The starting design was an antibody Fv modelled against an allophanate hydrolase-related protein from Actinomycetes, with both of its chains touching the target.

Target sequence: MGVFTQRGSSPVPPFASVTDATFLGPVRTAPRYRFWSFRDEFPGLEAVDADGWSVPGELYAVSYVVLRDRLLPLEPPELELSVIELADGSGSLSMRVRANVLAGAVEIRHPDGWLGHLAARNGS

Starting design: VH: EVQLVESGGGVVQPGGSLRLSCAASGFDFSNYHMSWIRQAPGKGLEWVSGINWKGNITYYRDSVKGRFTISRDNSRKTLYLQMNSLRAEDTAVYYCARVVSGWMGSGYFSYWGQGTTVTVSS VL: DIVMTQTPLSLPVTPGEPASISCRSNQDQSGSILFLSLEWYLQKPGQSPRLLIYKVFIRASGVPDRFSGSGAGTDFTLRISRVEAEDVGVYYCMQSDLGLFTFGQGTKVDIK

Predicted complex (target, then binder):
């Protein structure tokens, strides 16, 4: 199954091709999402009807067992597993924000997504 | 200000028990996974145990499985480590650490307490 | 199981000079880790560890820009562009998988 991560335009991780996951390439969401930072610790997608954009990320193929046992157990309380729409119109699993969690979140607008946002925070 | 304060360390004989506590303040404790890390005298860091934000998923290094139990009380903002059947090799400074983990199963320790010392000696 | 190997284990430095610490993971041989993440921590004498770098290259808040991280594959490097006396201590790399965390052996950085 396809799983979308919000890592932006990061290079292919060397471990994406190990037995537990296959890197399928960089992708973008459909232009129906906003992207939020929670304390600069992790991001989340918000599905919206207006004022959304195509958030950059990465697509991985994983088994249900890997998703259940290795990816989900450490997810934070602000996020939940959901189906998102990719730019090509296909669906993918990803983590979306839960209701009523955005009060302390900061919107990410960096064109390179999450890691671009973090790098710009540290750079001059 | 984020604070993590460990307590409950002491001197105990092999086979004995201790319960460590870590009091958290300055952040929303229930939003974070937590871990215990230890450091034997003159040695490096060694992760011991972890627990998710909700408290329903726990992890242990193999050498402590069955002897140590991690738990948390989110209403009291406190992390615990119950250590039973203690051995000399469990002698260490024990640190409480706040875990930042996001989607995709990775994590890191964003803040560490000052540590509490456990000595297991005859 | 992840094994993290640091080199060197002891690193005498001269203030003002650059320094580098290497960390190697067996992660690609184990087949266990899905996504690259590597952290660096510093433990100054008599202190608790503190986070320096996360996700290979992102500096933690308050960490001076003379510290930088890099890596590819299973080989990672922490660089200090100009060492200062306050940089002495033990540096640890770390990776995580399946909710388990593994540290390298540590690199002790001392002034010559």
């Amino acid at each position: 199954m396809g799983v979308f991560t919000q890592r932006g335009s990061s290079p292919v991780p060397p471990f994406a091709s190990v037995t537990d996951a296959t890197f399928l390439g960089p992708v973008r969401t459909a232009p129906r999402y906003r992207f939020w930072s929670f304390r600069d610790e992790f991001p989340g997608l918000e599905a919206v009807d207006a004022d959304g954009w195509s958030v950059p990320g990465e697509l991985y193929a994983v088994s249900y067992v890997v998703l259940r046992d290795r990816l989900l157990p450490l997810e934070p309380p602000e996020l939940e597993l959901s189906v998102i729409e990719l730019a090509d119109g296909s669906g993918s699993l990803s983590m979306r924000v839960r209701a009523n969690v955005l009060a302390g979140a900061v919107e990410i607008r960096h064109p390179d997504g999450w890691l671009g946002h973090l790098a710009a925070r540290n750079g001059s | 200000e984020v604070q993590l304060v460990e307590s409950g360390g002491g001197v105990v004989q092999p086979g004995g028990s201790l319960r460590l506590s870590c009091a958290a303040s300055g952040f929303d404790f229930s939003n974070y996974h937590m871990s215990w890390i230890r450091q034997a005298p003159g040695k490096g860091l060694e992760w011991v145990s972890g627990i998710n934000w909700k408290g329903n998923i726990t992890y242990y290094r193999d050498s402590v499985k069955g002897r140590f139990t991690i738990s948390r009380d989110n209403s009291r903002k406190t992390l615990y480590l119950q250590m039973n059947s203690l051995r000399a090799e469990d002698t260490a400074v024990y640190y409480c650490a706040r875990v930042v983990s996001g989607w995709m199963g990775s994590g890191y320790f964003s803040y560490w307490g000052q540590g509490t010392t456990v000595t297991v000696s005859s | 199981d992840i094994v993290m190997t640091q080199t060197p284990l002891s690193l005498p430095v001269t203030p003002g000079e650059p320094a580098s610490i290497s960390c190697r993971s067996n992660q690609d041989q184990s087949g266990s880790i899905l996504f690259l993440s590597l952290e660096w921590y510093l433990q100054k004498p008599g202190q608790s560890p503190r986070l320096l770098i996360y996700k290979v290259f992102i500096r933690a808040s308050g960490v001076p820009d003379r510290f930088s991280g890099s890596g590819a594959g299973t080989d990672f490097t922490l660089r200090i562009s100009r060492v200062e006396a306050e940089d002495v201590g033990v540096y640890y790399c770390m990776q995580s998988d399946l909710g388990l965390f593994t540290f390298g052996q540590g690199t002790k950085v001392d002034i010559k």

Numbering runs sequentially along each chain. The heavy chain lay against the target's Pro73–Glu78 stretch, with heavy-chain Arg98 salt-bridged to target Glu41, and heavy-chain Trp103 and Met104 on the strand around target Val3 and Thr5. The light chain reached target Phe15, Arg70 and the helix bearing Leu118. All structures and outcomes here are model predictions, and experiments might show different effects on binding.

The first design combined heavy-chain D28T with light-chain G99M. Asp28 had no steady contact, and Gly99 only grazed target Leu74. It ranked far higher than the start and became the parent. Thr28 remained unengaged, while Met99 rested against Leu74 in a shifted pose. Covering that leucine with a flexible nonpolar side chain plausibly helped, though the two replacements were not separated.

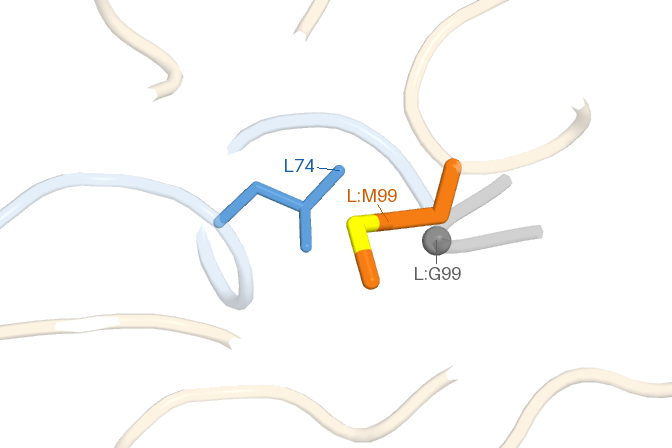
Light-chain G99M beside target Leu74, with the old side chain gray, the new one orange and the target blue. The close-ups each come from a single predicted structure, whose polar contacts are dashed; some don't hold up in repeat predictions, and the text doesn't count them.

Light-chain S30L and S32D replaced a serine brushing target Pro13 and another whose backbone hydrogen-bonded to target Arg7. The design ranked lower. Leu30 only skimmed target Val18 and Thr19, and Asp32 found no steady partner. As the pose moved, heavy-chain Trp103 also lost hydrogen bonds to target Phe4 and Thr5, so the cost may have spread beyond the altered loop.

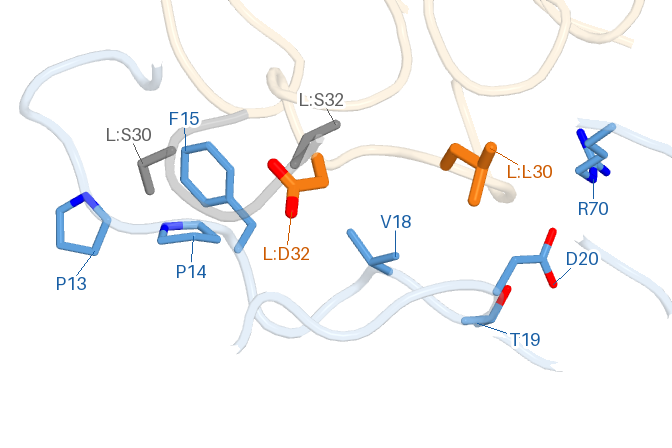
Light-chain S30L and S32D with target Pro13, Val18, Thr19, Asp20 and Arg70.

Heavy-chain N52W came with light-chain S32M. Asn52 had hydrogen-bonded to the backbone of target Pro73, and Ser32 to target Arg7. This pair ranked far lower. Trp52 kept its bond, but heavy-chain Ile57 came off Pro73, and Met32 merely brushed target Asp20 and Arg70. The added bulk may have displaced the antibody without supplying useful packing.

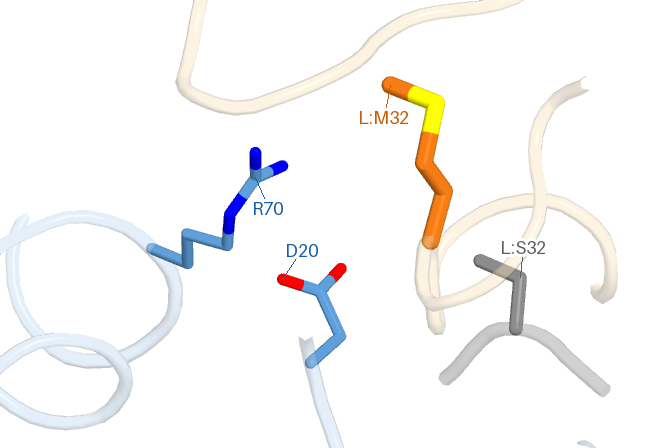
Light-chain S32M near target Asp20 and Arg70, with the old binder laid onto the new pose.

Next came light-chain I33L and L98F. Ile33 had rested on target Ala21 and Tyr60, and Leu98 on target Arg70, Leu71 and Leu74. The result ranked below the parent. Leu33 moved to target Ser17, while Phe98 met target Asp69 and Arg70 and left both leucines. Trading nonpolar partners for polar ones probably suited these side chains poorly.

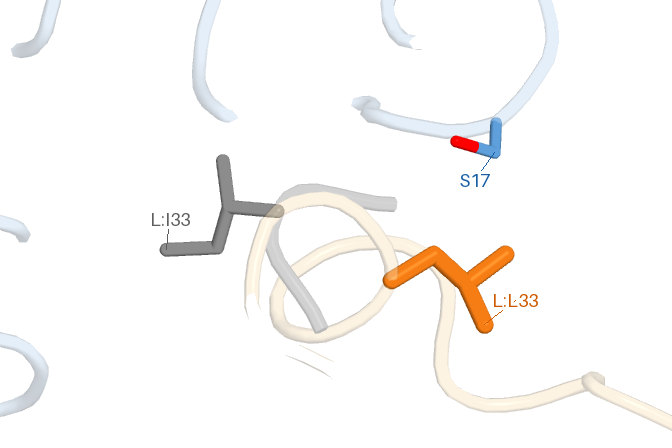
Light-chain I33L by target Ser17, with the old binder laid onto the new pose.

Heavy-chain Y32L and G102R altered a tyrosine hydrogen-bonded to target Arg39 and Glu41, and a glycine just touching target Glu75. The design ranked lower. Leu32, lacking a hydroxyl, barely reached the charged pair, and Arg102 lay on target Phe42 without forming a salt bridge. Lost polar contacts and an unpaired charge could both have contributed.

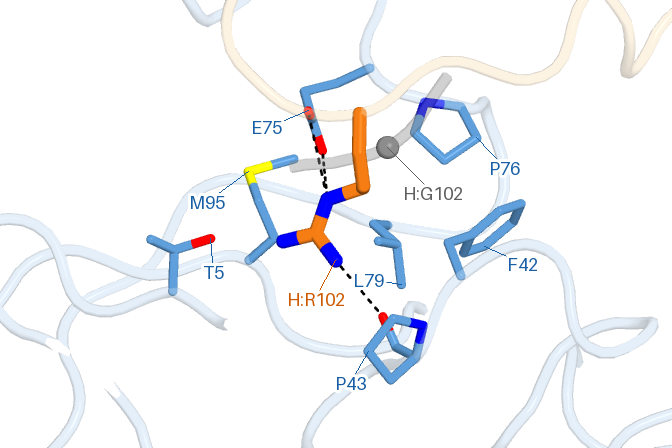
Heavy-chain G102R among target Phe42, Glu75 and Pro76.

Heavy-chain N31Y and V100A changed residues that sat on target Pro77 and Glu41, respectively. This design ranked higher and became the parent. Tyr31 spread across target Arg39, Pro77 and Glu78, while Ala100 still touched Glu41. Heavy-chain Tyr32 gained packing on Arg39 but lost its hydrogen bond to Glu41. An aromatic ring suits proline and the aliphatic stems of charged residues, which may explain the gain, although the smaller alanine could share the credit.

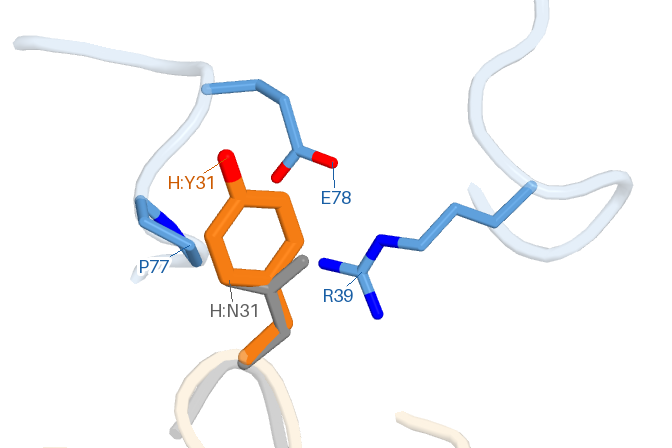
Heavy-chain N31Y against target Arg39, Pro77 and Glu78.

Light-chain I33L and L98F were then tried on this parent, where Ile33 touched target Ala21 and Leu98 touched target Arg70 and Leu74. Here they ranked far lower. Leu33 only grazed target Phe15, and Phe98 left Leu74 for a spot against target Asp69, Arg70 and Pro73. Heavy-chain Tyr59 also lost Leu74, and heavy-chain Asn52 its bond to Pro73, suggesting that the shifted pose loosened the hold on this helix.

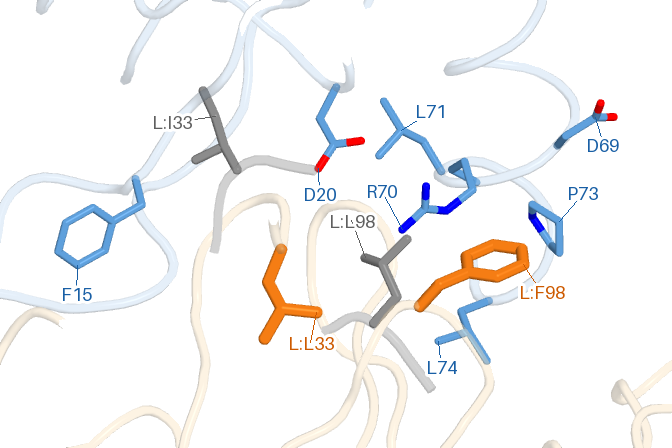
Light-chain L98F and I33L with target Phe15, Asp69, Arg70, Pro73 and Leu74.

Light-chain I33L was also paired with L34N, replacing the isoleucine on target Ala21 and a leucine that skimmed target Phe15 and Val18. The ranking fell far below the parent's. Yet Leu33 nestled against target Ala21, Tyr60 and Leu71, with backbone bonds to target Arg7 and Asp20, while Asn34 brushed Arg7 and target Arg70. These local contacts do not explain the fall, though heavy-chain Asn52 and Tyr59 again lost theirs.

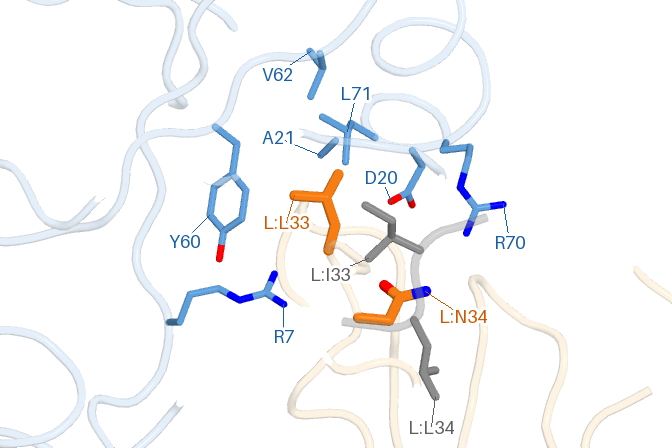
Light-chain I33L and L34N among target Arg7, Asp20, Ala21, Tyr60 and Leu71, with the old binder laid onto the new pose.

Heavy-chain H33N accompanied light-chain L98F. His33 had both lain against target Leu74 and hydrogen-bonded to its backbone, and Leu98 had bridged target Arg70 and Leu74. The design ranked far lower. Asn33 scarcely reached Leu74, and Phe98 kept only Arg70. Both replacements withdrew from the same leucine, a likely source of the loss.

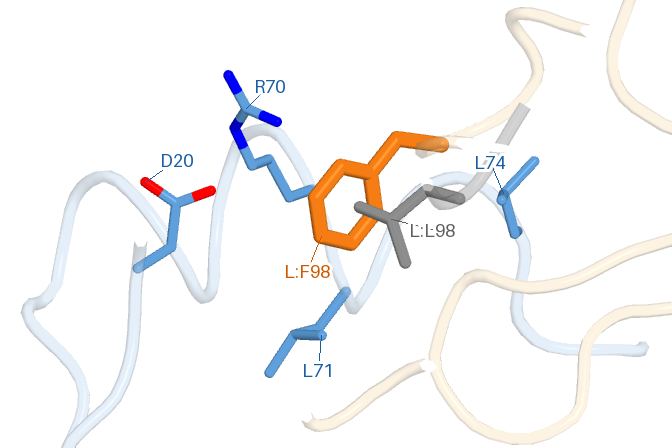
Light-chain L98F near target Arg70, Leu71 and Leu74.

Light-chain L98F and M99G changed neighbours that both rested on target Leu74, with Leu98 also on target Arg70. They ranked far lower. Phe98 again held only Arg70, and Gly99, having no side chain, hardly touched Leu74. This fitted a role for Met99 in covering the leucine, but L98F had featured in other declines, so the reversion could not be blamed alone.

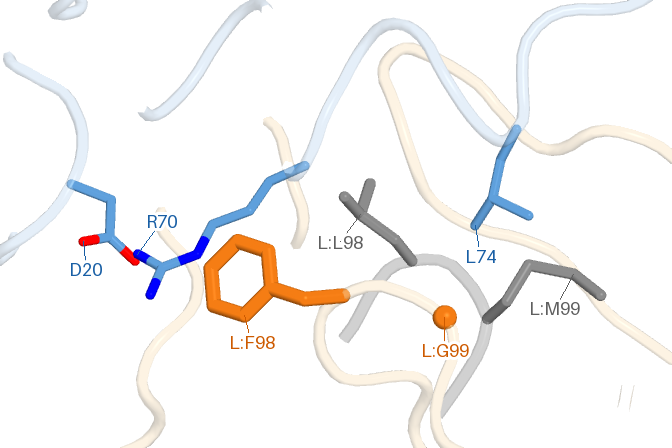
Light-chain L98F and M99G with target Arg70 and Leu74, the old binder laid onto the new pose.

Heavy-chain Y31D and W53Y replaced two aromatics. Tyr31 had covered target Arg39, Pro77 and Glu78, while Trp53 lay on target Pro76 and Pro77 and bonded to the backbone of target Glu75. The combination ranked far lower. Both new residues kept only Pro77, and Asp31 brought its negative charge close to Glu78. Repulsion and reduced ring coverage were the likely costs.

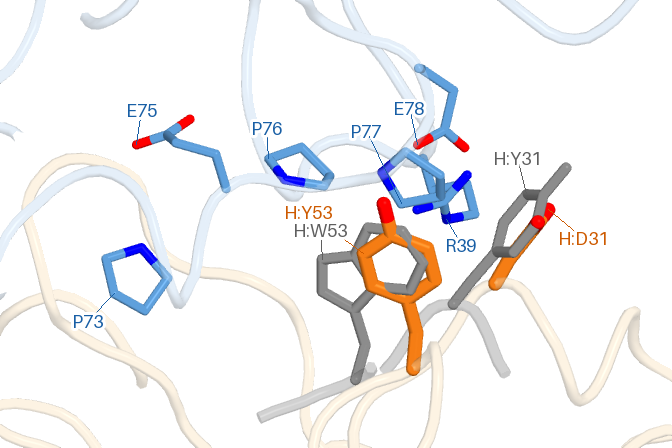
Heavy-chain W53Y and Y31D beside target Arg39, Glu75, Pro76, Pro77 and Glu78.

Another design joined heavy-chain Y31D, at the tyrosine over target Pro77 and its charged neighbours, to light-chain Y54T, at a framework tyrosine hydrogen-bonded to target Arg121. It too ranked far lower. Asp31 again sat near target Glu78, and Thr54, probably too short, made no steady contact. The repeated charge pairing cast suspicion on aspartate without isolating it.

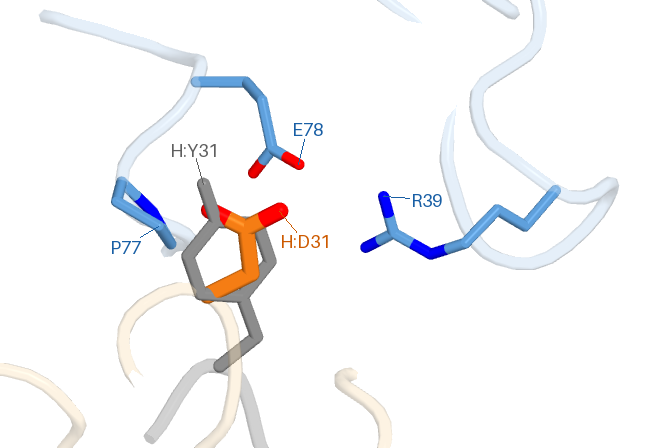
Heavy-chain Y31D with target Arg39, Pro77 and Glu78.

Light-chain S32R and R59S followed. Ser32 had lightly touched target Ser17 and Asp20, whereas Arg59 held target Asn122 through packing and hydrogen bonds. This design ranked far below the parent. Arg32 settled on target Thr19, and Ser59 made only a backbone bond to target Arg121. Releasing Asn122 may have weakened the predicted hold on that helix.

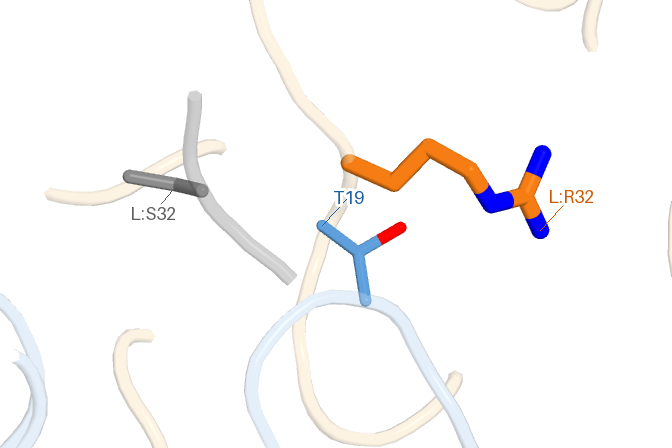
Light-chain S32R by target Thr19, with the old binder laid onto the new pose.

Heavy-chain M104F came with light-chain D28M. Met104 had sat against target Val3, Thr5, Tyr60 and Leu71, while Asp28 had no steady contact. The design ranked about level with the parent, which was retained. Phe104 kept Val3 and Leu71, added target Leu67 and Met95, and bonded through its backbone to target Glu75; Met28 stayed unengaged. This largely nonpolar patch apparently accepted a ring, though heavy-chain Tyr31 and Tyr32 slipped off target Arg39, perhaps offsetting any gain.

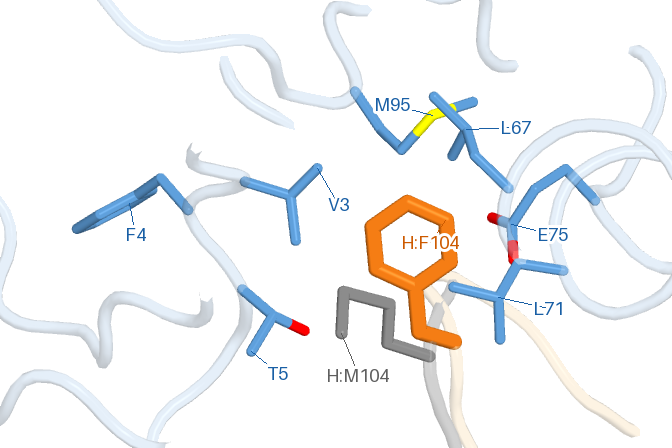
Heavy-chain M104F among target Val3, Leu67, Leu71, Glu75 and Met95.

Heavy-chain H33K and light-chain L34G replaced the histidine holding target Leu74 and the leucine skimming target Phe15 and Val18. The pair ranked far lower. Lys33 barely met Leu74, and Gly34 only brushed target Arg7 and Pro13–Phe15. Like asparagine, lysine did not reproduce histidine's combined packing and hydrogen bond, although glycine may also have loosened the light-chain loop.

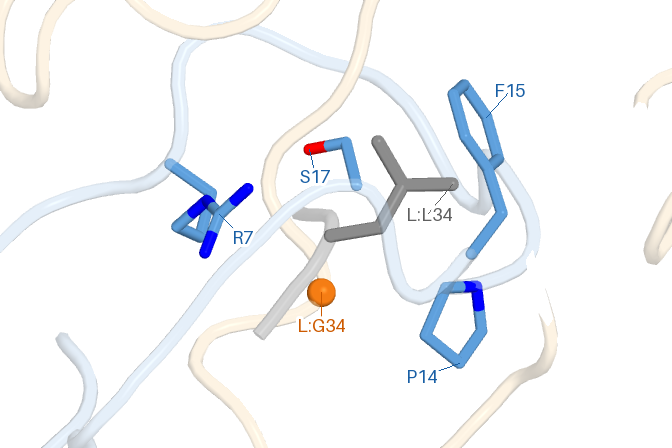
Light-chain L34G near target Arg7, Pro14, Phe15 and Ser17.

The best design overall carried heavy-chain D28T, N31Y and V100A with light-chain G99M. It ranked far higher than the start, with a confidently predicted interface.

Final design: VH: EVQLVESGGGVVQPGGSLRLSCAASGFTFSYYHMSWIRQAPGKGLEWVSGINWKGNITYYRDSVKGRFTISRDNSRKTLYLQMNSLRAEDTAVYYCARVASGWMGSGYFSYWGQGTTVTVSS VL: DIVMTQTPLSLPVTPGEPASISCRSNQDQSGSILFLSLEWYLQKPGQSPRLLIYKVFIRASGVPDRFSGSGAGTDFTLRISRVEAEDVGVYYCMQSDLMLFTFGQGTKVDIK

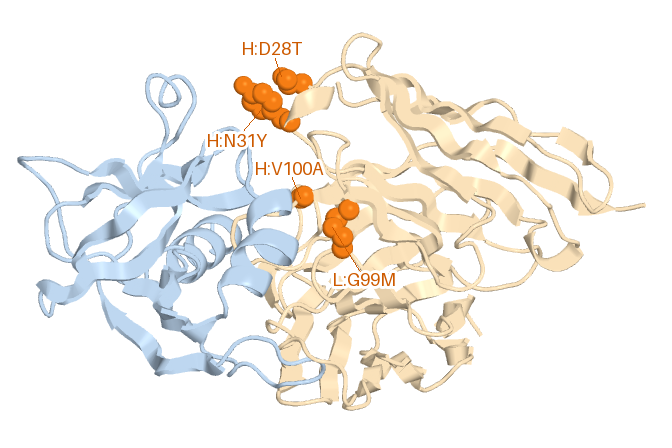
The final complex, with the target pale blue, the binder pale orange and side chains differing from the start as orange spheres.

The predictions favor surrounding target Leu74 with nonpolar light-chain Leu98 and Met99 and the rings of heavy-chain His33 and Tyr59, while heavy-chain His33, Asn52 and Trp53 hydrogen-bond to the nearby target backbone. They favor aromatics at heavy-chain 31 and 53 over target Pro77, tyrosine at heavy-chain 32 beside target Arg39, and a large hydrophobe, methionine or phenylalanine, at heavy-chain 104. Heavy-chain Arg98 and Trp103 were never varied, but remained on target Glu41 and the Thr5 strand, respectively. Light-chain Tyr54 and Arg59 supply the long, polar side chains that reach target Arg121 and Asn122. Since replacements came in pairs, the cautions are inferences: avoid an acid near target Glu78, phenylalanine at light-chain 98, asparagine or lysine at heavy-chain 33, and changes at light-chain 32–34, where every design that altered them ranked lower.